# Fitting a minibinder to biotin carboxyl carrier protein

A patch of loops and strands, with proline, leucine, isoleucine and methionine lying beside polar side chains, is the surface this 88-residue helical minibinder covers. It belongs to the biotin carboxyl carrier protein of acetyl-CoA carboxylase from Actinomycetes. All structures and binding effects described here come from a prediction model, not from laboratory measurements.

Target sequence: MSHQVTSPLPGVFYRKPGPDKDPYVQEGDHVEAGQTIGVVEIMKQFSEVKTEVSGNLVKFEVSDSGTVNPGDVIAVIEEKQ

Starting binder: SERMLRLRIRQLLAEVFAKYPVPRDIQRELFKIFINFGHEVQALSDPGEKRAVEARFRDFLAKFFGGAYGMSEAEVDELHRRTVEIVN

The predicted pose of the binder on its target:
Amino acid sequence: MSHQVTSPLPGVFYRKPGPDKDPYVQEGDHVEAGQTIGVVEIMKQFSEVKTEVSGNLVKFEVSDSGTVNPGDVIAVIEEKQ
Amino acid sequence: SERMLRLRIRQLLAEVFAKYPVPRDIQRELFKIFINFGHEVQALSDPGEKRAVEARFRDFLAKFFGGAYGMSEAEVDELHRRTVEIVN
Repeated sequence: MSHQVTSPLPGVFYRKPGPDKDPYVQEGDHVEAGQTIGVVEIMKQFSEVKTEVSGNLVKFEVSDSGTVNPGDVIAVIEEKQ
Repeated sequence: SERMLRLRIRQLLAEVFAKYPVPRDIQRELFKIFINFGHEVQALSDPGEKRAVEARFRDFLAKFFGGAYGMSEAEVDELHRRTVEIVN
């Protein structure tokens, strides 16, 4: 089943916890419910983006350093059956 | 003072949340965002830098409240004005 991870807040999405760090996850990776897959920066504050479901992260719909608006899809998770 | 900033922002946001049904977890994030905005403005001495931060904050309010809750541009402007008054 396909699950969309959305942003409730506007900001800038980052796939990494810092500029010299590895991304939290990559497309094709398995992720667990509650796992952080990126962060959104809002007025110098960072808010973690977490998946609510376990499954395979199929695709990021927002580029690293990309702008997000409320309700924007950040990533698609294929939930295992 | 930090106590007064937090009090006035909490009071302002209580008025907003009475009109717009923002989920509790998002209310907590908004409080942090408003407080961080206040800290950023108060840490600056250059008026141009303050205006730039205030403009980015207005853009945030428009995207969040305008986009997700249908708040009018006039009400976004008023919320922005009131917040700027509190933090300065």

Each round mutates the current lead, the best binder so far, and mutations carry forward only if the variant comes out ahead.

## Around the target's Met43 and Gln45

What happens when R56E reverses a charge on the binder's third helix? The variant comes out ahead in the prediction and becomes the current lead. Arginine and glutamate both rest against the target's Met43, and binder Phe60 loses contact with target Leu9, so the contacts do not explain the gain.

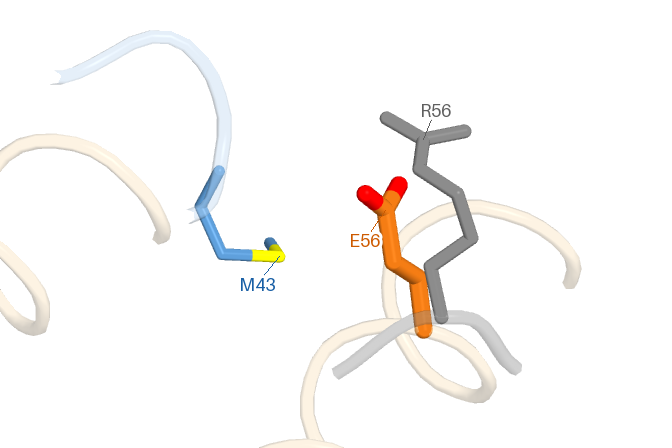
R56E beside Met43, with the old side chain in gray, the new one in orange and the target residue in blue. The close-ups each come from a single predicted structure, whose polar contacts are dashed; the description keeps to bonds found in a majority of the models.

On the second helix, what does lengthening an amide with N36Q do? Predicted affinity is about the same, so the lead stands. Binder Asn36 lies against the target's Gln45 and hydrogen-bonds to it and to the Met43 backbone, whereas glutamine only grazes this stretch. New contacts from binder Lys32 and Ile33 to Gln45 may offset the lost bonds.

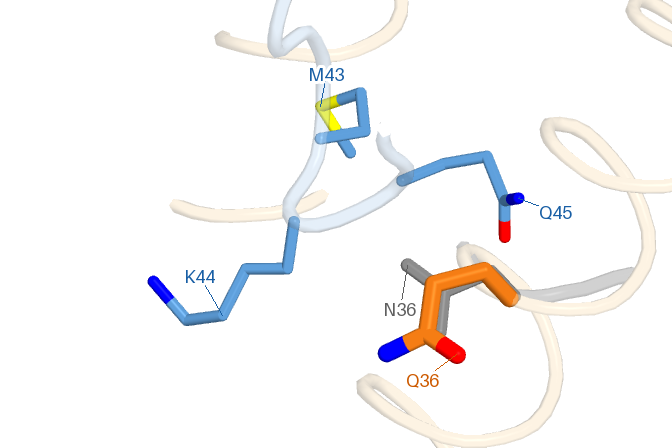
N36Q near target Met43, Lys44 and Gln45.

And if N36S shortens that side chain instead? Predicted affinity is higher, and Ser36 joins the lead. Serine gives up the hydrogen bond to target Gln45 but keeps the one to the Met43 backbone. Binder Lys32 and Ile33 again reach Gln45, and Ile33 also meets Met43. A small polar residue seems to let its neighbours settle in while preserving the backbone bond that glutamine loses.

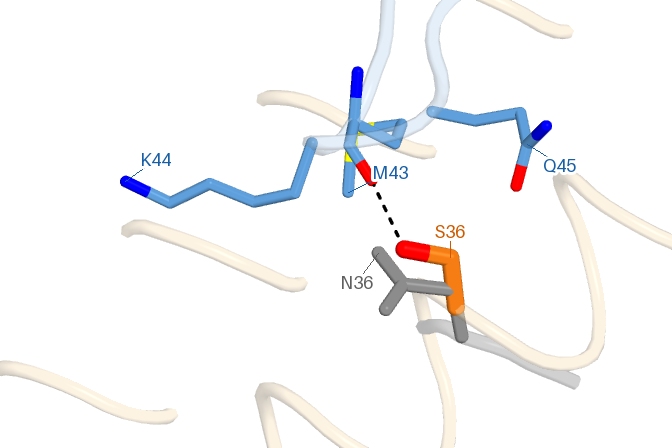
N36S with target Met43, Lys44 and Gln45.

## Along the target's Leu9 and Pro10

How does E29H, a ring in place of an acid on the second helix, fare? It falls behind in the prediction. Both residues hydrogen-bond to the target's Ser47, and histidine also presses against Ser47 and Leu9. Added contact is therefore no guarantee of improvement; glutamate's charge or flexibility may suit this spot better.

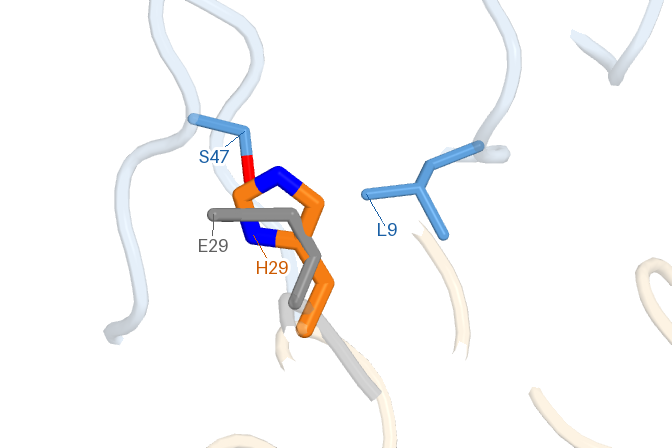
E29H beside target Leu9 and Ser47.

What about making the third helix more hydrophobic with K63L? The result is lower predicted affinity, so Lys63 stays. Either side chain lies against the target's Pro10, leaving the cause unclear. Perhaps lysine's hydrocarbon stem already covers the proline while its charged tip is comfortable in water.

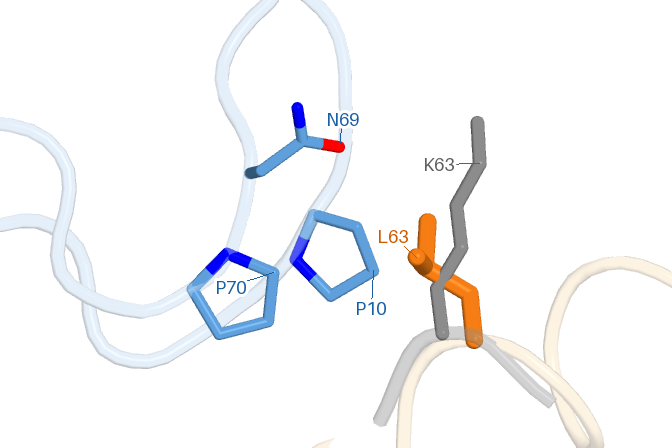
K63L with target Pro10, Asn69 and Pro70.

## Facing the target from Met43 to Ser47

Does removing a charge with E56Q matter? The prediction is essentially level, and the binder keeps Glu56. The similarly shaped glutamine also leans on target Met43, suggesting that this contact needs no negative charge.

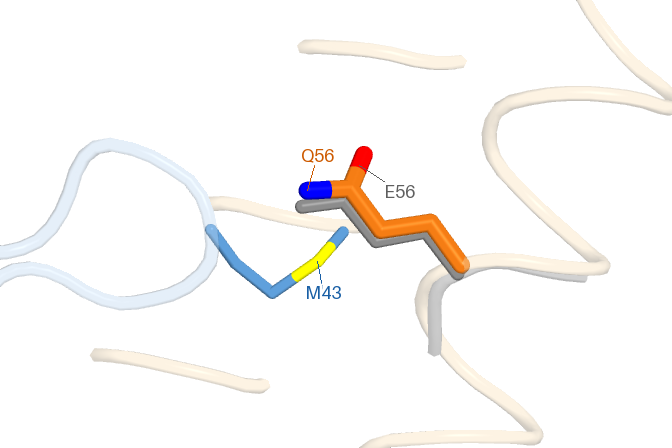
E56Q next to target Met43.

What follows when E40Y puts an aromatic ring on the second helix? This variant moves ahead in the prediction and takes over as lead. Binder Glu40, which forms a salt bridge with target Lys44 in the starting design, by now simply rests against it. Tyrosine touches both Lys44 and Met43, and its broad ring plausibly covers their nonpolar portions better.

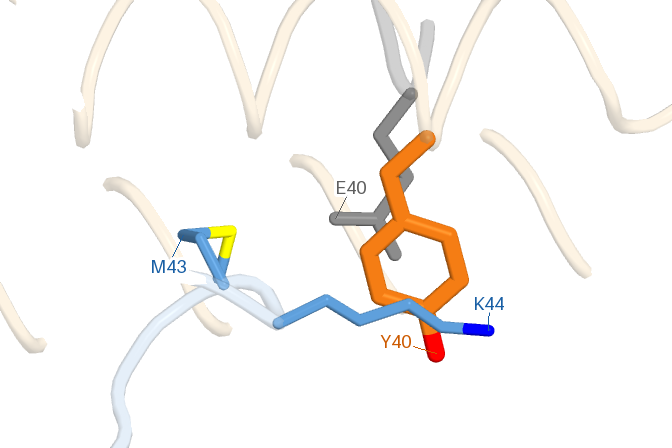
E40Y alongside target Met43 and Lys44.

How does the third helix respond to giving up a ring through F57L? Predicted affinity is far lower, and the binder retains Phe57. Leucine still reaches the target's Met43, so the partner is unchanged. Methionine sulfur often interacts favorably with aromatic rings, and the smaller leucine may lose both that interaction and a close fit.

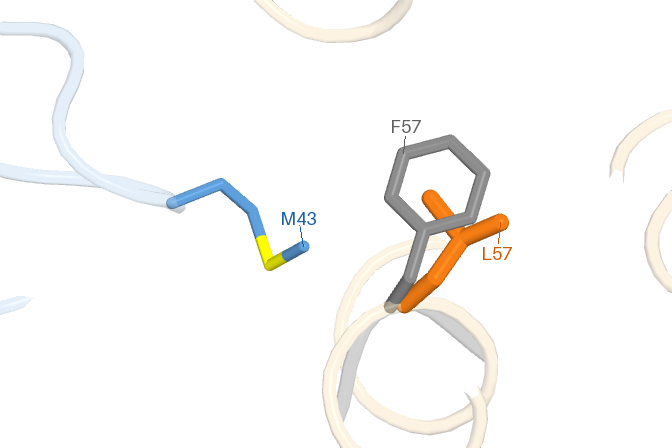
F57L beside target Met43.

Suppose E29K and F57M arrive together, one on each of these helices? The pair lands far behind in the prediction and is dropped. Binder Lys29 keeps the hydrogen bond to target Ser47 and adds contact with Leu9, while binder Met57 stays against target Met43. Charge reversal or loss of the ring could each contribute, in line with earlier rounds, but their shares cannot be separated.

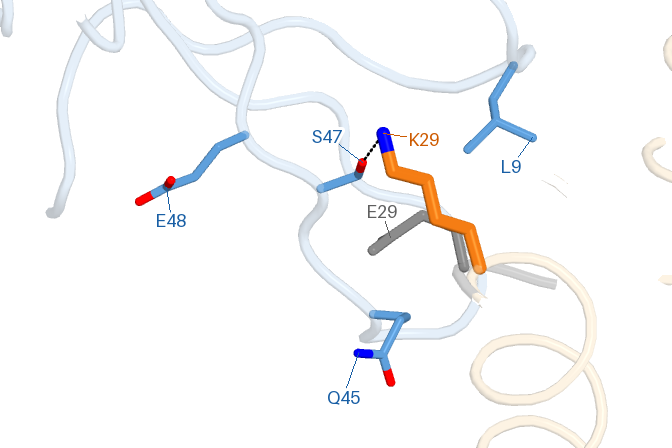
E29K with target Leu9, Gln45, Ser47 and Glu48.

What if E56R restores the binder's starting arginine? Predicted affinity hardly moves, and Glu56 remains. Contact with target Met43 persists either way. Glutamate's earlier advantage does not reappear now that the binder carries Ser36 and Tyr40, so a mutation's effect may depend on its surroundings.

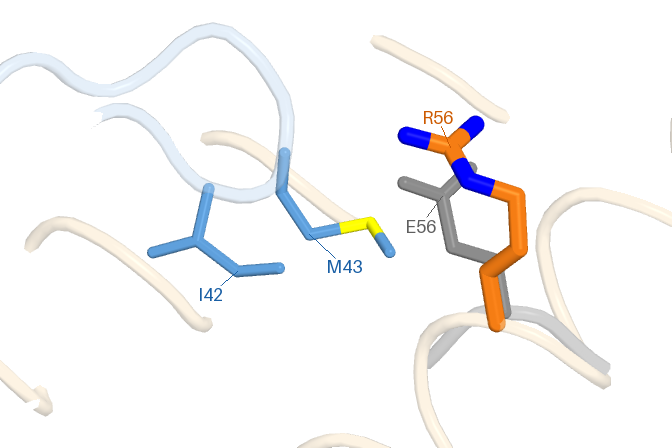
E56R near target Ile42 and Met43.

Where does trimming two second-helix side chains, with L30V and F37A, leave the design? It comes out ahead in the prediction, and both mutations enter the current lead. Binder residue 30 only brushes target Leu9 before and after, and alanine at 37 maintains phenylalanine's contact with target Met43. Elsewhere, binder Ala68 now meets target Pro70. Less bulk may let the helices seat differently, though neither mutation can be credited alone.

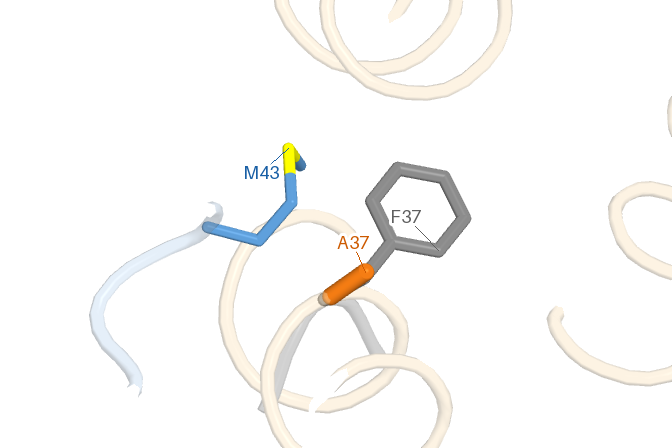
F37A next to target Met43.

On the same helix, what is the effect of the short, branched side chain of K32T? Predicted affinity is lower, so Lys32 is kept. Threonine still touches target Gln45, and binder Glu29 gains contact with target Leu9. However, binder Ser36 switches its hydrogen bond from the target's Met43 backbone to Gln45, which may be a poor exchange.

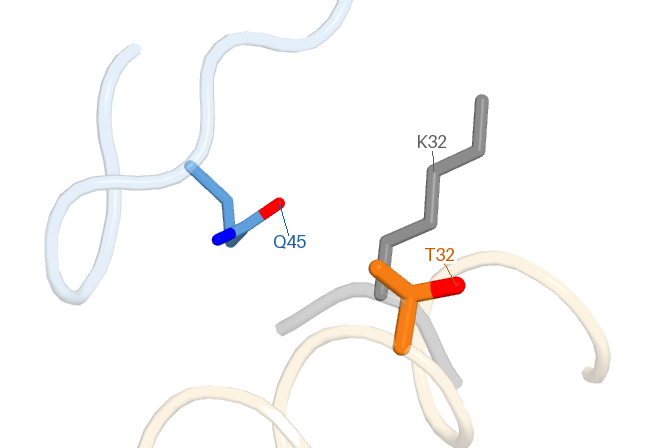
K32T beside target Gln45.

Would a purely nonpolar side chain, through E56L, make a difference? The two designs roughly tie in the prediction, leaving the lead unchanged. Leucine sits against target Met43 just as glutamate, glutamine and arginine do. Their shared hydrocarbon portion may be all this contact requires.

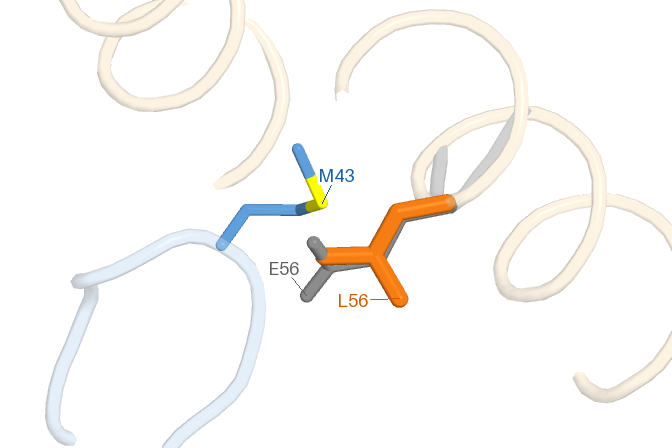
E56L with target Met43.

## From the target's Pro8 loop across to Gln45

What comes of F64M, which swaps a third-helix ring for a flexible chain? The variant trails the current lead in the prediction and is set aside. Methionine preserves the contacts with target Leu9 and Pro10, but binder Ala68 parts from target Pro70. The rigid ring may help hold this end of the helix in place.

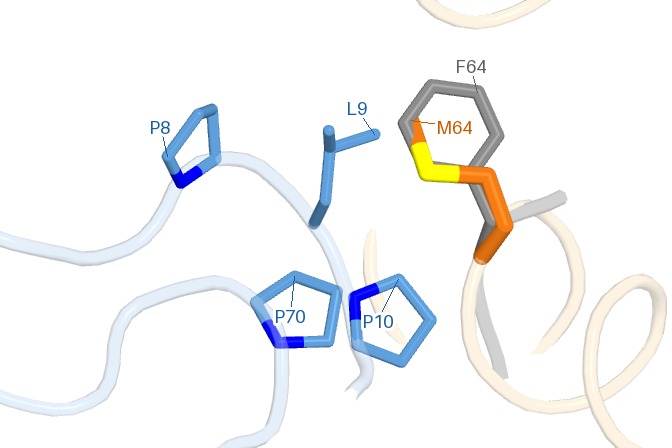
F64M among target Pro8, Leu9, Pro10 and Pro70.

Does it matter where a side chain branches, as with I26L on the second helix? There is little change in predicted affinity, and the binder keeps Ile26. Leucine touches target Leu9 as well as the original partner, Pro8. Either hydrophobic shape appears adequate here.

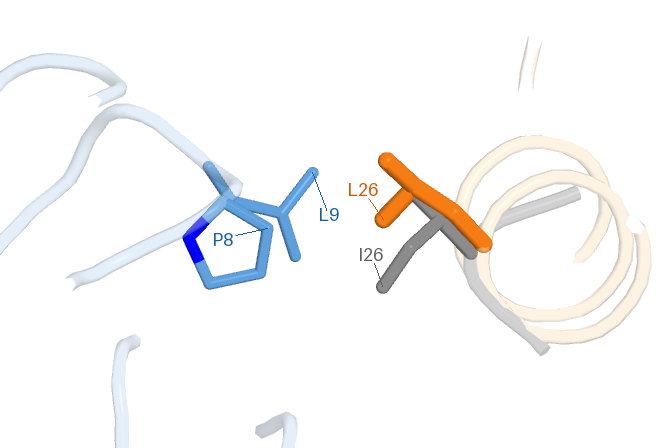
I26L near target Pro8 and Leu9.

How do K32E and A37Q, a reversed charge and a longer polar side chain on the second helix, work together? Predicted affinity is much lower, and neither is adopted. Binder Glu32 scarcely reaches target Gln45, while binder Gln37 remains against target Met43. As with K32T, binder Ser36 trades its Met43 backbone bond for one to Gln45, and binder Glu29 meets target Leu9. Binder Ile33 also loses touch with Leu9. The recurring switch hints that Lys32 supports the backbone bond, but either mutation could drive this large drop.

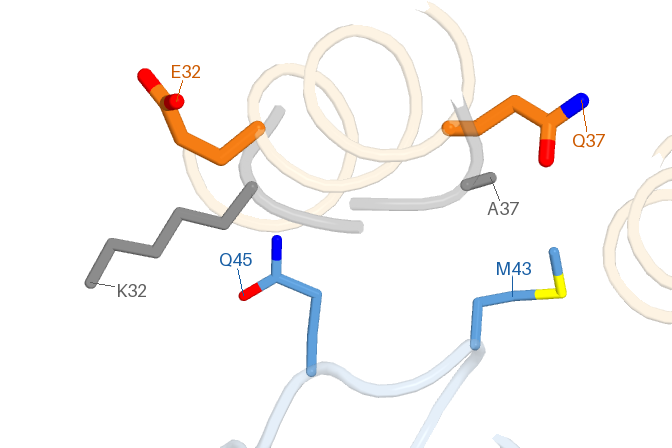
A37Q and K32E with target Met43 and Gln45.

## The interface as a whole

The best design is the lead formed by L30V and F37A, which also carries N36S, E40Y and R56E. It comes out far ahead of the start in the prediction, and its interface is modelled with confidence.

Its sequence: SERMLRLRIRQLLAEVFAKYPVPRDIQREVFKIFISAGHYVQALSDPGEKRAVEAEFRDFLAKFFGGAYGMSEAEVDELHRRTVEIVN

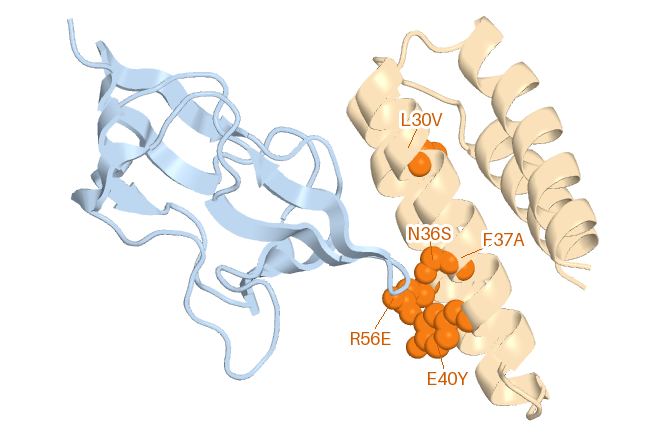
The whole complex, with the target in pale blue, the binder in pale orange and side chains that differ from the start as orange spheres.

So what does this target want from a binder? The predictions favor nonpolar cover over its Pro8 to Pro10 loop and over Ile42 and Met43. On the binder, that means aromatic rings at 64 and especially 57. Ile33 and Phe60 span the two patches, although neither is varied here. Tyrosine is preferred to glutamate at binder position 40, against target Lys44, and the smaller Val30 and Ala37 are favored as a pair.

Among the binder's polar residues, the predictions favor a small Ser36 bonded to the target's Met43 backbone, Glu29 bonded to Ser47, and long lysines at 32 and 63, against Gln45 and Pro10. Position 26 accepts isoleucine or leucine, and position 56 tolerates varied chemistry in the later leads. They argue against replacing the rings at 57 and 64, giving up the charges at 29, 32 and 63, or making changes that draw Ser36 away from the target's backbone.